Mutations in a nanobody against a plant PHD-type domain-containing protein

A tryptophan, set among tyrosines on the target's strands, was the most distinctive residue of this site on a PHD-type domain-containing protein from Pentapetalae. The binder was a nanobody (VHH). All structures were predicted, and the effect of each mutation was inferred from the modelled interface, with nothing measured.

Target sequence: MAKAKAPRRTLDSYTVKPINKTVKPGDCVLMRPSDPSKPSYVAKIERIESDGRGPNVRVRVRWYYRPEESIGGRRQFHGSKEVFLSDHYDTQSADTIEGKCMVHSFKNYTKLDAVGNDDFFCRFEYNSSTGAFNPDRVAVYCKCEMPYNPDDLMVQCEGCSDWFHPACIEMSAEEAKRLDHFFCENCSSEGQKKLQNSHNTRQSDAKAETKRRRR

Starting nanobody: EVQLVESGGGLVQPGRSLTLSCAASGFTIIRRTMGWYRQAPGKQRELVAAISGGRTDYADSVKGRFTISRDNAKNSIYLQMNSLRPEDTALYYCALFRDGIDDYDVDSVAYWGQGTQVTVSS

Structure prediction before any mutation:
Amino acid sequence: MAKAKAPRRTLDSYTVKPINKTVKPGDCVLMRPSDPSKPSYVAKIERIESDGRGPNVRVRVRWYYRPEESIGGRRQFHGSKEVFLSDHYDTQSADTIEGKCMVHSFKNYTKLDAVGNDDFFCRFEYNSSTGAFNPDRVAVYCKCEMPYNPDDLMVQCEGCSDWFHPACIEMSAEEAKRLDHFFCENCSSEGQKKLQNSHNTRQSDAKAETKRRRR
Amino acid sequence: EVQLVESGGGLVQPGRSLTLSCAASGFTIIRRTMGWYRQAPGKQRELVAAISGGRTDYADSVKGRFTISRDNAKNSIYLQMNSLRPEDTALYYCALFRDGIDDYDVDSVAYWGQGTQVTVSS
Repeated sequence: MAKAKAPRRTLDSYTVKPINKTVKPGDCVLMRPSDPSKPSYVAKIERIESDGRGPNVRVRVRWYYRPEESIGGRRQFHGSKEVFLSDHYDTQSADTIEGKCMVHSFKNYTKLDAVGNDDFFCRFEYNSSTGAFNPDRVAVYCKCEMPYNPDDLMVQCEGCSDWFHPACIEMSAEEAKRLDHFFCENCSSEGQKKLQNSHNTRQSDAKAETKRRRR
Repeated sequence: EVQLVESGGGLVQPGRSLTLSCAASGFTIIRRTMGWYRQAPGKQRELVAAISGGRTDYADSVKGRFTISRDNAKNSIYLQMNSLRPEDTALYYCALFRDGIDDYDVDSVAYWGQGTQVTVSS
């Protein structure tokens, strides 16, 4: 018969000594990967527990998965800082915490002035057993009808307001950056293109438009 | 349905090597705590190695000789067993733990495989 374990106490916060950082429930953290050649794991702290003695502090976490870690793998519309909030809860030693990070909503991420090493964003919940995403449909753009990747340079059509990848419309990135005005193939006719005083191009911080696509 | 299927066992001479595989289905192994146990005739089932999000752990008797690893793309874990000794002879089980950190008591295992036999003999 297994012996009963001592009750563990819930802590409101805990200071991780090697990094001198205080964590609390609701914080997002970077955690040591089992393979040191891999990027740190990203987690949300749900609860902090102690057995009342010294170094045996544990964290109950909800894992974020990187696109490479999902059943479907990384798709080209997944951002380099994108993570998925999984249904995988776990208990880990607090000593695996390497630092704090921020997991932004997609809307807030696209508004950041600068994206730091510890900034991530999440727009999908992920079922780790089935590979399903919630939401299962998101806005799509361009003739390729893909969800927005905030790392992509895109140009907005002034006729239909859709966003287009330069490569999908046979335009170089340099041509896209030089445009004052853009009309897509469907919205333009020969001799009606006009130069105007402003660009409407974006990279990394481009706004999302809503048009659903199943994930 | 969670299933764990071990393979790679066999009869080998002392000093030789074997690699055990455990293919998982019904869940993804990513960041799960999983491990290998072994049971020799007449003995209790004992932990050999475990792998979790931030750690690997080994029984003292196998440190330096055995290596646990994970391949998320194949949804499998492995046990590389080098410098095998007669006392390593046992039925080896793949295990999925209920949680990410524990004392590795057998009661902490949620699912077991059927086992694969390793016999180290001259």

Residues were numbered sequentially along each chain, without an antibody scheme. In the starting model, binder Arg31 in CDR1 lay against that tryptophan, target Trp63, and against target Tyr41 and Tyr65. It also formed a salt bridge with target Glu69. Each design was made from and compared with the best one so far, called the reference, which was initially the starting nanobody.

1. I30S/G100P/I101L sent computed binding sharply down. In the reference, binder Ile30 in CDR1 rested on target Tyr65 and Glu69. In CDR3, the Gly100 backbone hydrogen-bonded to target Asp90, and Ile101 grazed target Arg58. The mutant could not be placed reliably. Serine removed nonpolar surface and proline restricted the backbone, but this design could not separate the three effects.

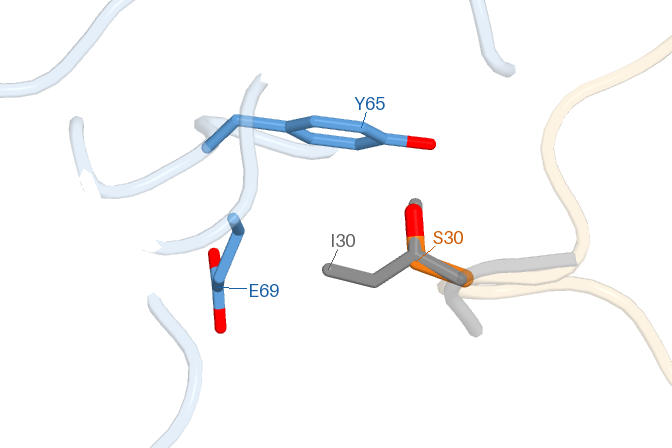
I30S is shown with the old side chain in gray, the new one in orange, and target Tyr65 and Glu69 in blue. Here and below, any dashes link polar atoms that lie close in one sampled model; only those that persist from model to model count as bonds in the text.

2. D99L reduced predicted binding. Binder Asp99 in CDR3 had formed a salt bridge with target Arg60, which leucine, similar in size but uncharged, could not supply. Losing that pairing was a plausible cause, although the model gave no dependable arrangement to inspect.

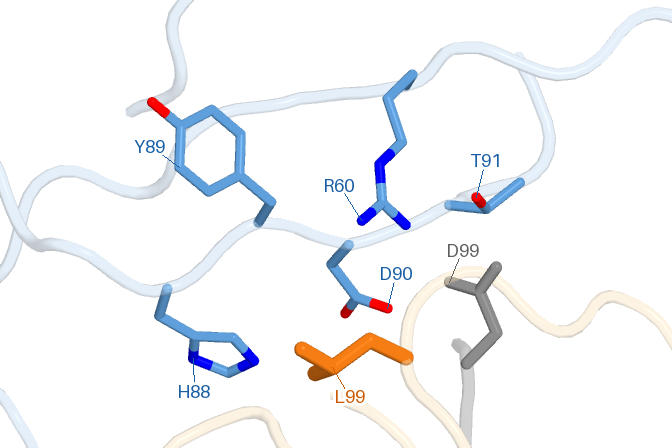
D99L is shown beside target Arg60, His88, Asp90 and Thr91.

3. G100A left predicted binding essentially unchanged, and the reference kept its glycine. The backbone hydrogen bond at this CDR3 position switched from target Asp90 to target Arg60, while binder Asp99 lost its salt bridge to that arginine. The added methyl group seemed to be tolerated through an exchange of polar contacts.

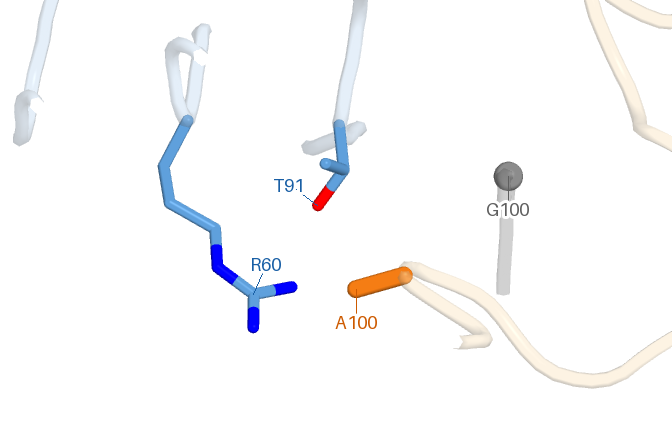
G100A appears with target Arg60 and Thr91.

4. T28Q gave a higher predicted affinity, and this design became the reference. Both threonine and glutamine at this CDR1 position leaned on target Ile71, and elsewhere binder Gly100 lost its backbone hydrogen bond to target Asp90. Glutamine offered a longer reach and an amide, but the modelled contacts did not explain the gain.

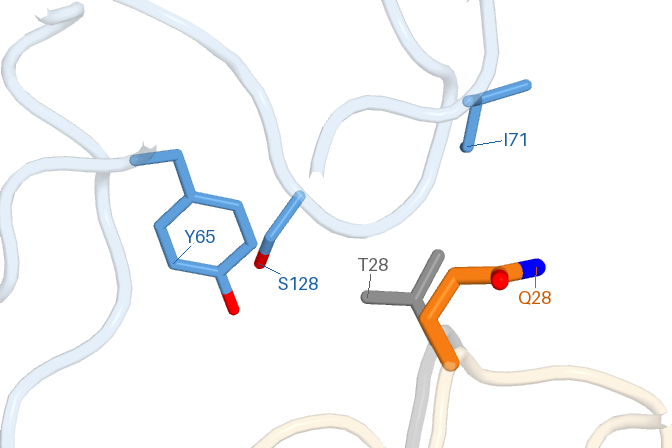
T28Q is drawn with target Tyr65, Ile71 and Ser128.

5. I30S, this time alone, greatly reduced predicted binding. Binder Ile30 had been seated against target Tyr65 and Glu69, whereas serine only brushed target Tyr41, Tyr65 and His88. A branched hydrocarbon probably covered the tyrosine in a way that a small polar side chain could not. This mutation might therefore have been enough to cause the loss in design 1.

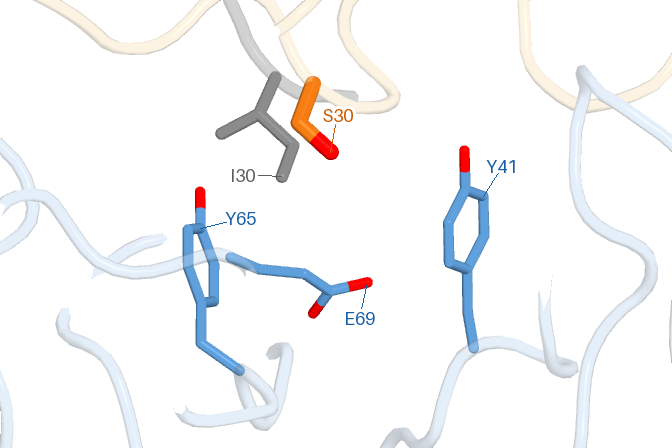
I30S is shown near target Tyr41, Tyr65 and Glu69.

6. With R55L, computed binding went up, and the mutation was carried forward. Binder Arg55 in CDR2 had made a salt bridge with target Asp95 and rested on target Thr96, but it also sat near the positive charge of target Arg32. Leucine kept only the Thr96 contact. Relief from repulsion apparently outweighed the lost salt bridge on this patch of mixed charge.

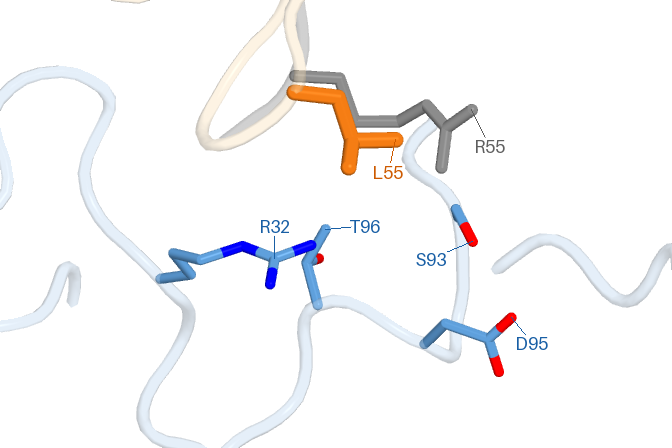
R55L appears alongside target Arg32, Ser93, Asp95 and Thr96.

7. G26Y made predicted affinity much lower. Binder Gly26 in CDR1 had no persistent target contact, and tyrosine merely skimmed target Ser129. Binder Gln28 gained hydrogen bonds to target Glu69 and Tyr126, but CDR2 lost those from Ser52 to target Gln92 and from Gly54 to target Arg32. The ring added little, and replacing glycine may have disturbed the shape of the loop.

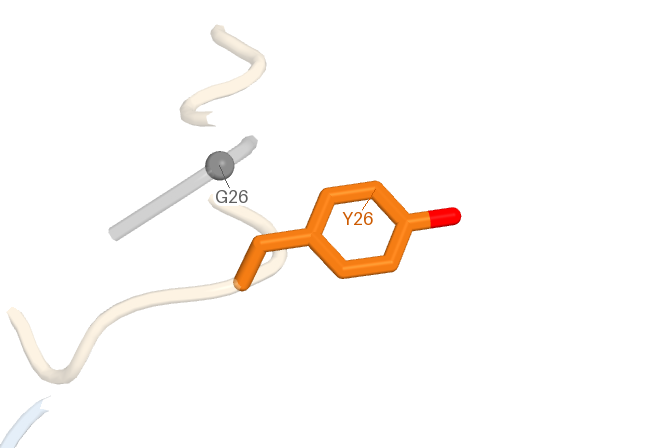
G26Y is shown with no target residue near enough to draw.

8. G54E/D99Y/D102Q brought a large fall in computed binding. Binder Gly54 had bonded through its backbone to target Arg32, while binder Asp99 and Asp102 had paired with target Arg60 and Arg58, respectively. Glu54 and Gln102 found no lasting partners, and Tyr99 only grazed target Asp90. The nanobody shifted, and its Ile30 and Leu55 lost their packing. Removing the acids that faced arginines probably contributed, though no mutation was isolated.

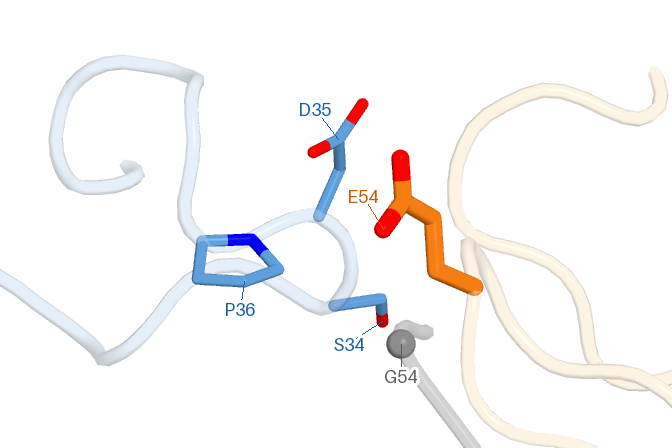
G54E is drawn beside target Ser34, Asp35 and Pro36.

9. Q28T, which restored the starting residue, strongly reduced predicted binding. Either side chain lay against target Ile71. Binder Gly54 lost a backbone hydrogen bond to target Arg32, but new polar contacts appeared, including a salt bridge from binder Asp105 to target Lys3. The result supported the preference for glutamine in design 4, again without a clear explanation in the contacts.

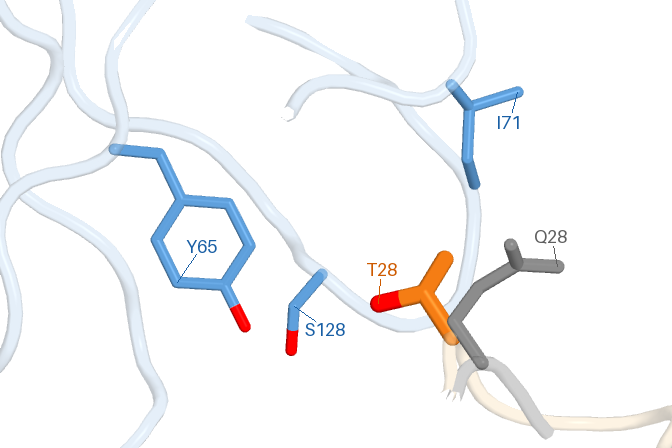
Q28T appears with target Tyr65, Ile71 and Ser128.

10. After G53N, predicted affinity was lower. Binder Gly53 in CDR2 had only light contact with the target, around Arg32, Tyr41 and Gln92. Asparagine hydrogen-bonded to the backbone of target Arg32 and Ser34 and pressed on target Tyr41. However, the nanobody moved, and its Ser52 and Gly54 lost their hydrogen bonds. The new polar contacts seemingly did not repay those they displaced.

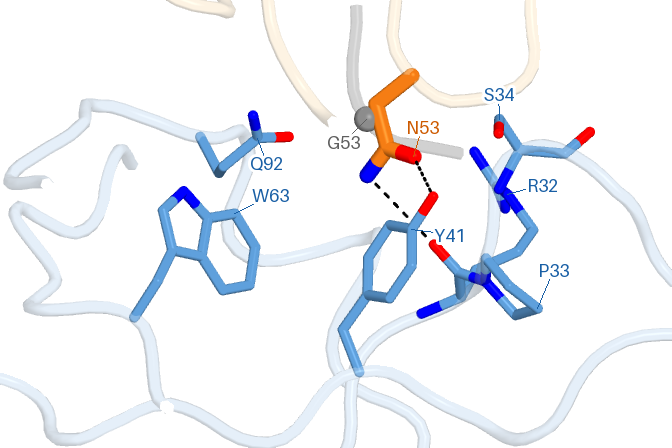
G53N is shown among target Arg32, Ser34, Tyr41, Trp63 and Gln92.

11. D99N drove computed binding far down. Binder Asp99 had paired with target Arg60 and hydrogen-bonded to the backbone of target Thr91, despite lying near the like charge of target Asp90. Asparagine made only glancing contact with target His88. Because it preserved the size and much of the polarity of aspartate, the result pointed to the negative charge as the important property.

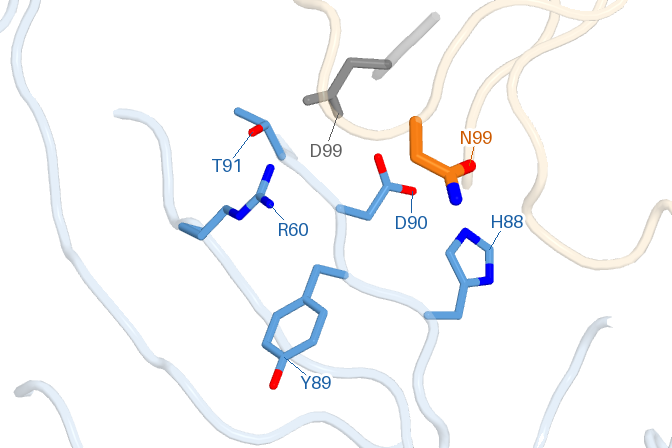
D99N is drawn with target Arg60, His88, Asp90 and Thr91.

12. For I30S/R31W/G54D, predicted binding was greatly reduced. No reliable complex emerged. Tryptophan could not reproduce the salt bridge from binder Arg31 to target Glu69, and may have fitted poorly where the arginine met target Tyr41, Trp63 and the Tyr64 backbone. Aspartate replaced the glycine that had bonded to target Arg32. Since I30S was damaging alone, the cost of the other two mutations remained unknown.

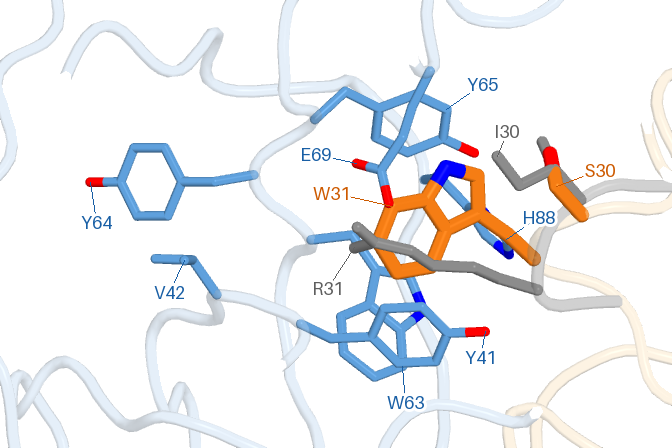
R31W and I30S appear with target Tyr41, Trp63, Tyr64, Tyr65 and Glu69.

13. G53F/I101L/D102S improved predicted binding, and all three mutations entered the reference. Where glycine had scarcely made contact, binder Phe53 nestled against target Met31, Arg32, Tyr41, Trp63, Gln92 and Thr96. Binder Ile101 had just brushed target Thr91, whereas Leu101 formed a backbone-to-backbone hydrogen bond with it and lay along target Arg58 and Gln92. Binder Ser102 gave up the aspartate's salt bridge to target Arg58 and found no stable replacement. The nanobody also shifted, losing the hydrogen bonds from its Ser52 and Gly54 while gaining others from Gly26 to target Ser129 and from Gln28 to target Tyr126 and the Glu69 backbone. A phenyl ring plausibly suited the methionine and aromatic residues better than asparagine had, but the gain belonged to the three mutations together.

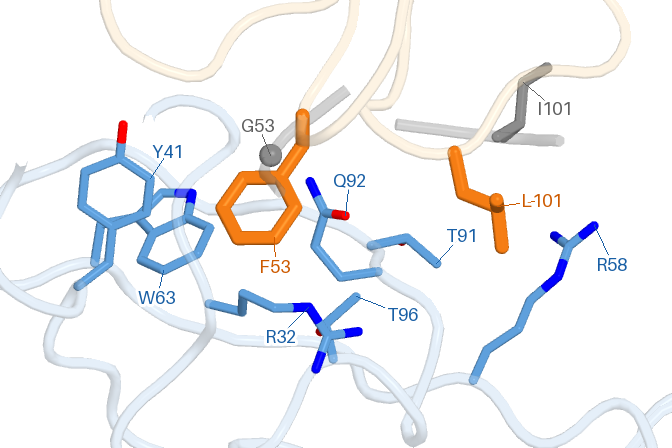
G53F and I101L are shown with target Arg32, Tyr41, Arg58, Trp63, Thr91, Gln92 and Thr96.

14. L101S left predicted affinity much lower. Serine kept neither the leucine's packing against target Arg58 and Gln92 nor its backbone bond to target Thr91. Binder Asp99 also lost its hold on target Arg60 and Thr91, suggesting that the leucine helped keep this whole stretch of CDR3 in place.

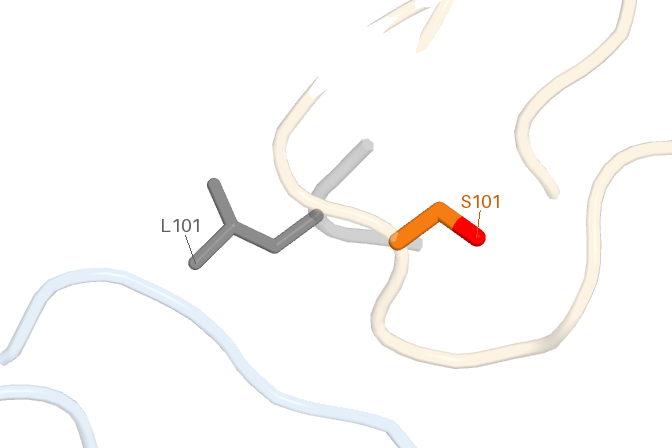
L101S is shown without target residues, none being close enough to draw.

15. With L101N, computed binding went steeply down. Asparagine retained the backbone bond to target Thr91 and the contact with target Arg58, but no longer rested on target Gln92. That was a modest change for so large a loss. Together with the serine result, it suggested a need for nonpolar bulk against the hydrocarbon portions of those long target side chains.

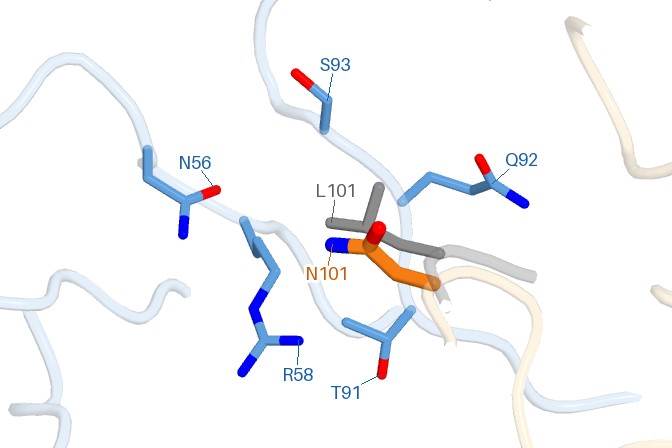
L101N appears beside target Arg58, Thr91 and Gln92.

16. Q28T/G54T/D99I reduced predicted binding severely, and the model could not settle on a placement. Binder Gln28 had by then reached target Glu69, Ile71, Tyr126 and Ser128, a span that threonine was unlikely to cover. Isoleucine removed the charge facing target Arg60, while binder Gly54 had only skimmed target Ser34. Earlier single mutations made positions 28 and 99 the likely causes and left the effect of G54T unresolved.

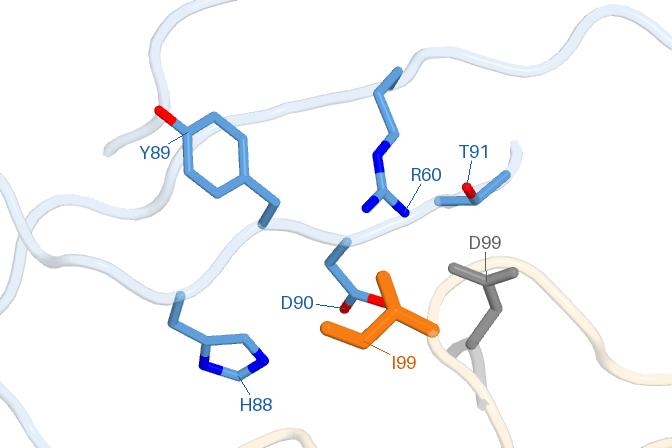
D99I is drawn near target Arg60, His88, Asp90 and Thr91.

17. G100H resulted in a far lower predicted affinity. The glycine's backbone bond to target Asp90 gave way to faint contacts with target Asp90, Thr91 and Gln92. Binder Asp99 and Leu101 both lost their hydrogen bonds to target Thr91, and binder Phe53 came away from target Met31. Alanine had been tolerated in the starting nanobody, so the bulk of histidine was the likelier problem.

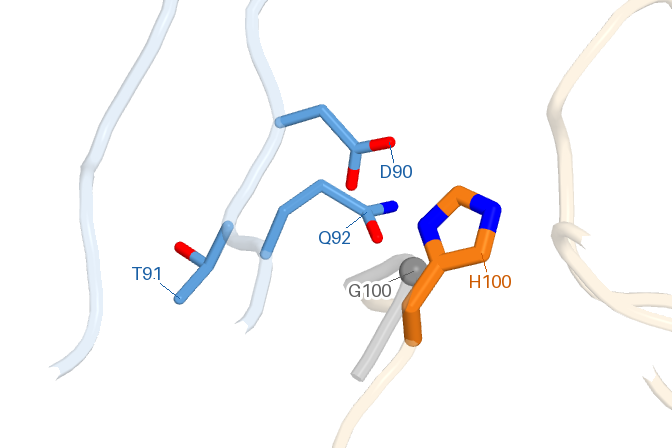
G100H is shown with target Asp90, Thr91 and Gln92.

18. D99R caused a large drop in computed binding. Aspartate had engaged target Arg60 and Thr91, and the mutant yielded no trustworthy structure of the complex. Arginine might in principle have paired with target Asp90, but it also brought a long, positive side chain toward target Arg60. The loss agreed with those of every other replacement of binder Asp99.

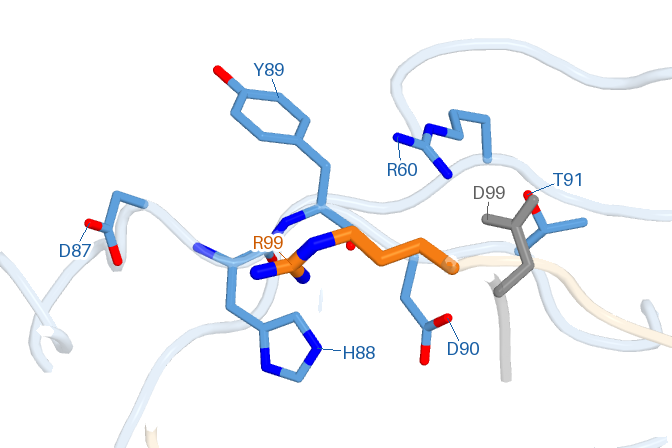
D99R appears with target Arg60, Asp87, Asp90 and Thr91.

The best overall was design 13, which carried T28Q/G53F/R55L/I101L/D102S relative to the start. Its predicted binding was greatly improved over the starting nanobody, and its interface was modelled with confidence.

Final nanobody: EVQLVESGGGLVQPGRSLTLSCAASGFQIIRRTMGWYRQAPGKQRELVAAISFGLTDYADSVKGRFTISRDNAKNSIYLQMNSLRPEDTALYYCALFRDGLSDYDVDSVAYWGQGTQVTVSS

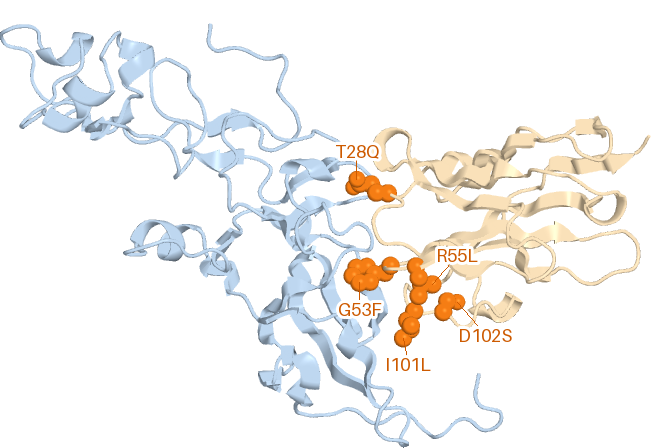
The whole final complex is shown with the target in pale blue, the binder in pale orange, and the side chains that differ from the start as orange spheres.

The predictions favored a binder that engaged this target through all three loops. In CDR1, they preferred glutamine over threonine at 28, reaching target Glu69, Ile71 and Tyr126, and a hydrophobic isoleucine at 30 against target Tyr65. Binder Arg31 joined the aromatic patch around target Trp63 to target Glu69, and binder Arg32 lay on target His88, though neither was tested alone. In CDR2, the predictions favored leucine over arginine at 55. The best design also placed phenylalanine at 53 against target Met31, Tyr41 and Trp63, a choice tested only in combination. In CDR3, they favored a negative aspartate at 99 facing target Arg60, a small residue at 100, and a nonpolar leucine at 101 against target Arg58 and Gln92, with its backbone paired to target Thr91.

The choices to avoid, by the same predictions, were a bulky ring in place of binder Gly26 or Gly100, a small polar residue at 30 or 101, asparagine at 53, and removal or reversal of the charge at 99.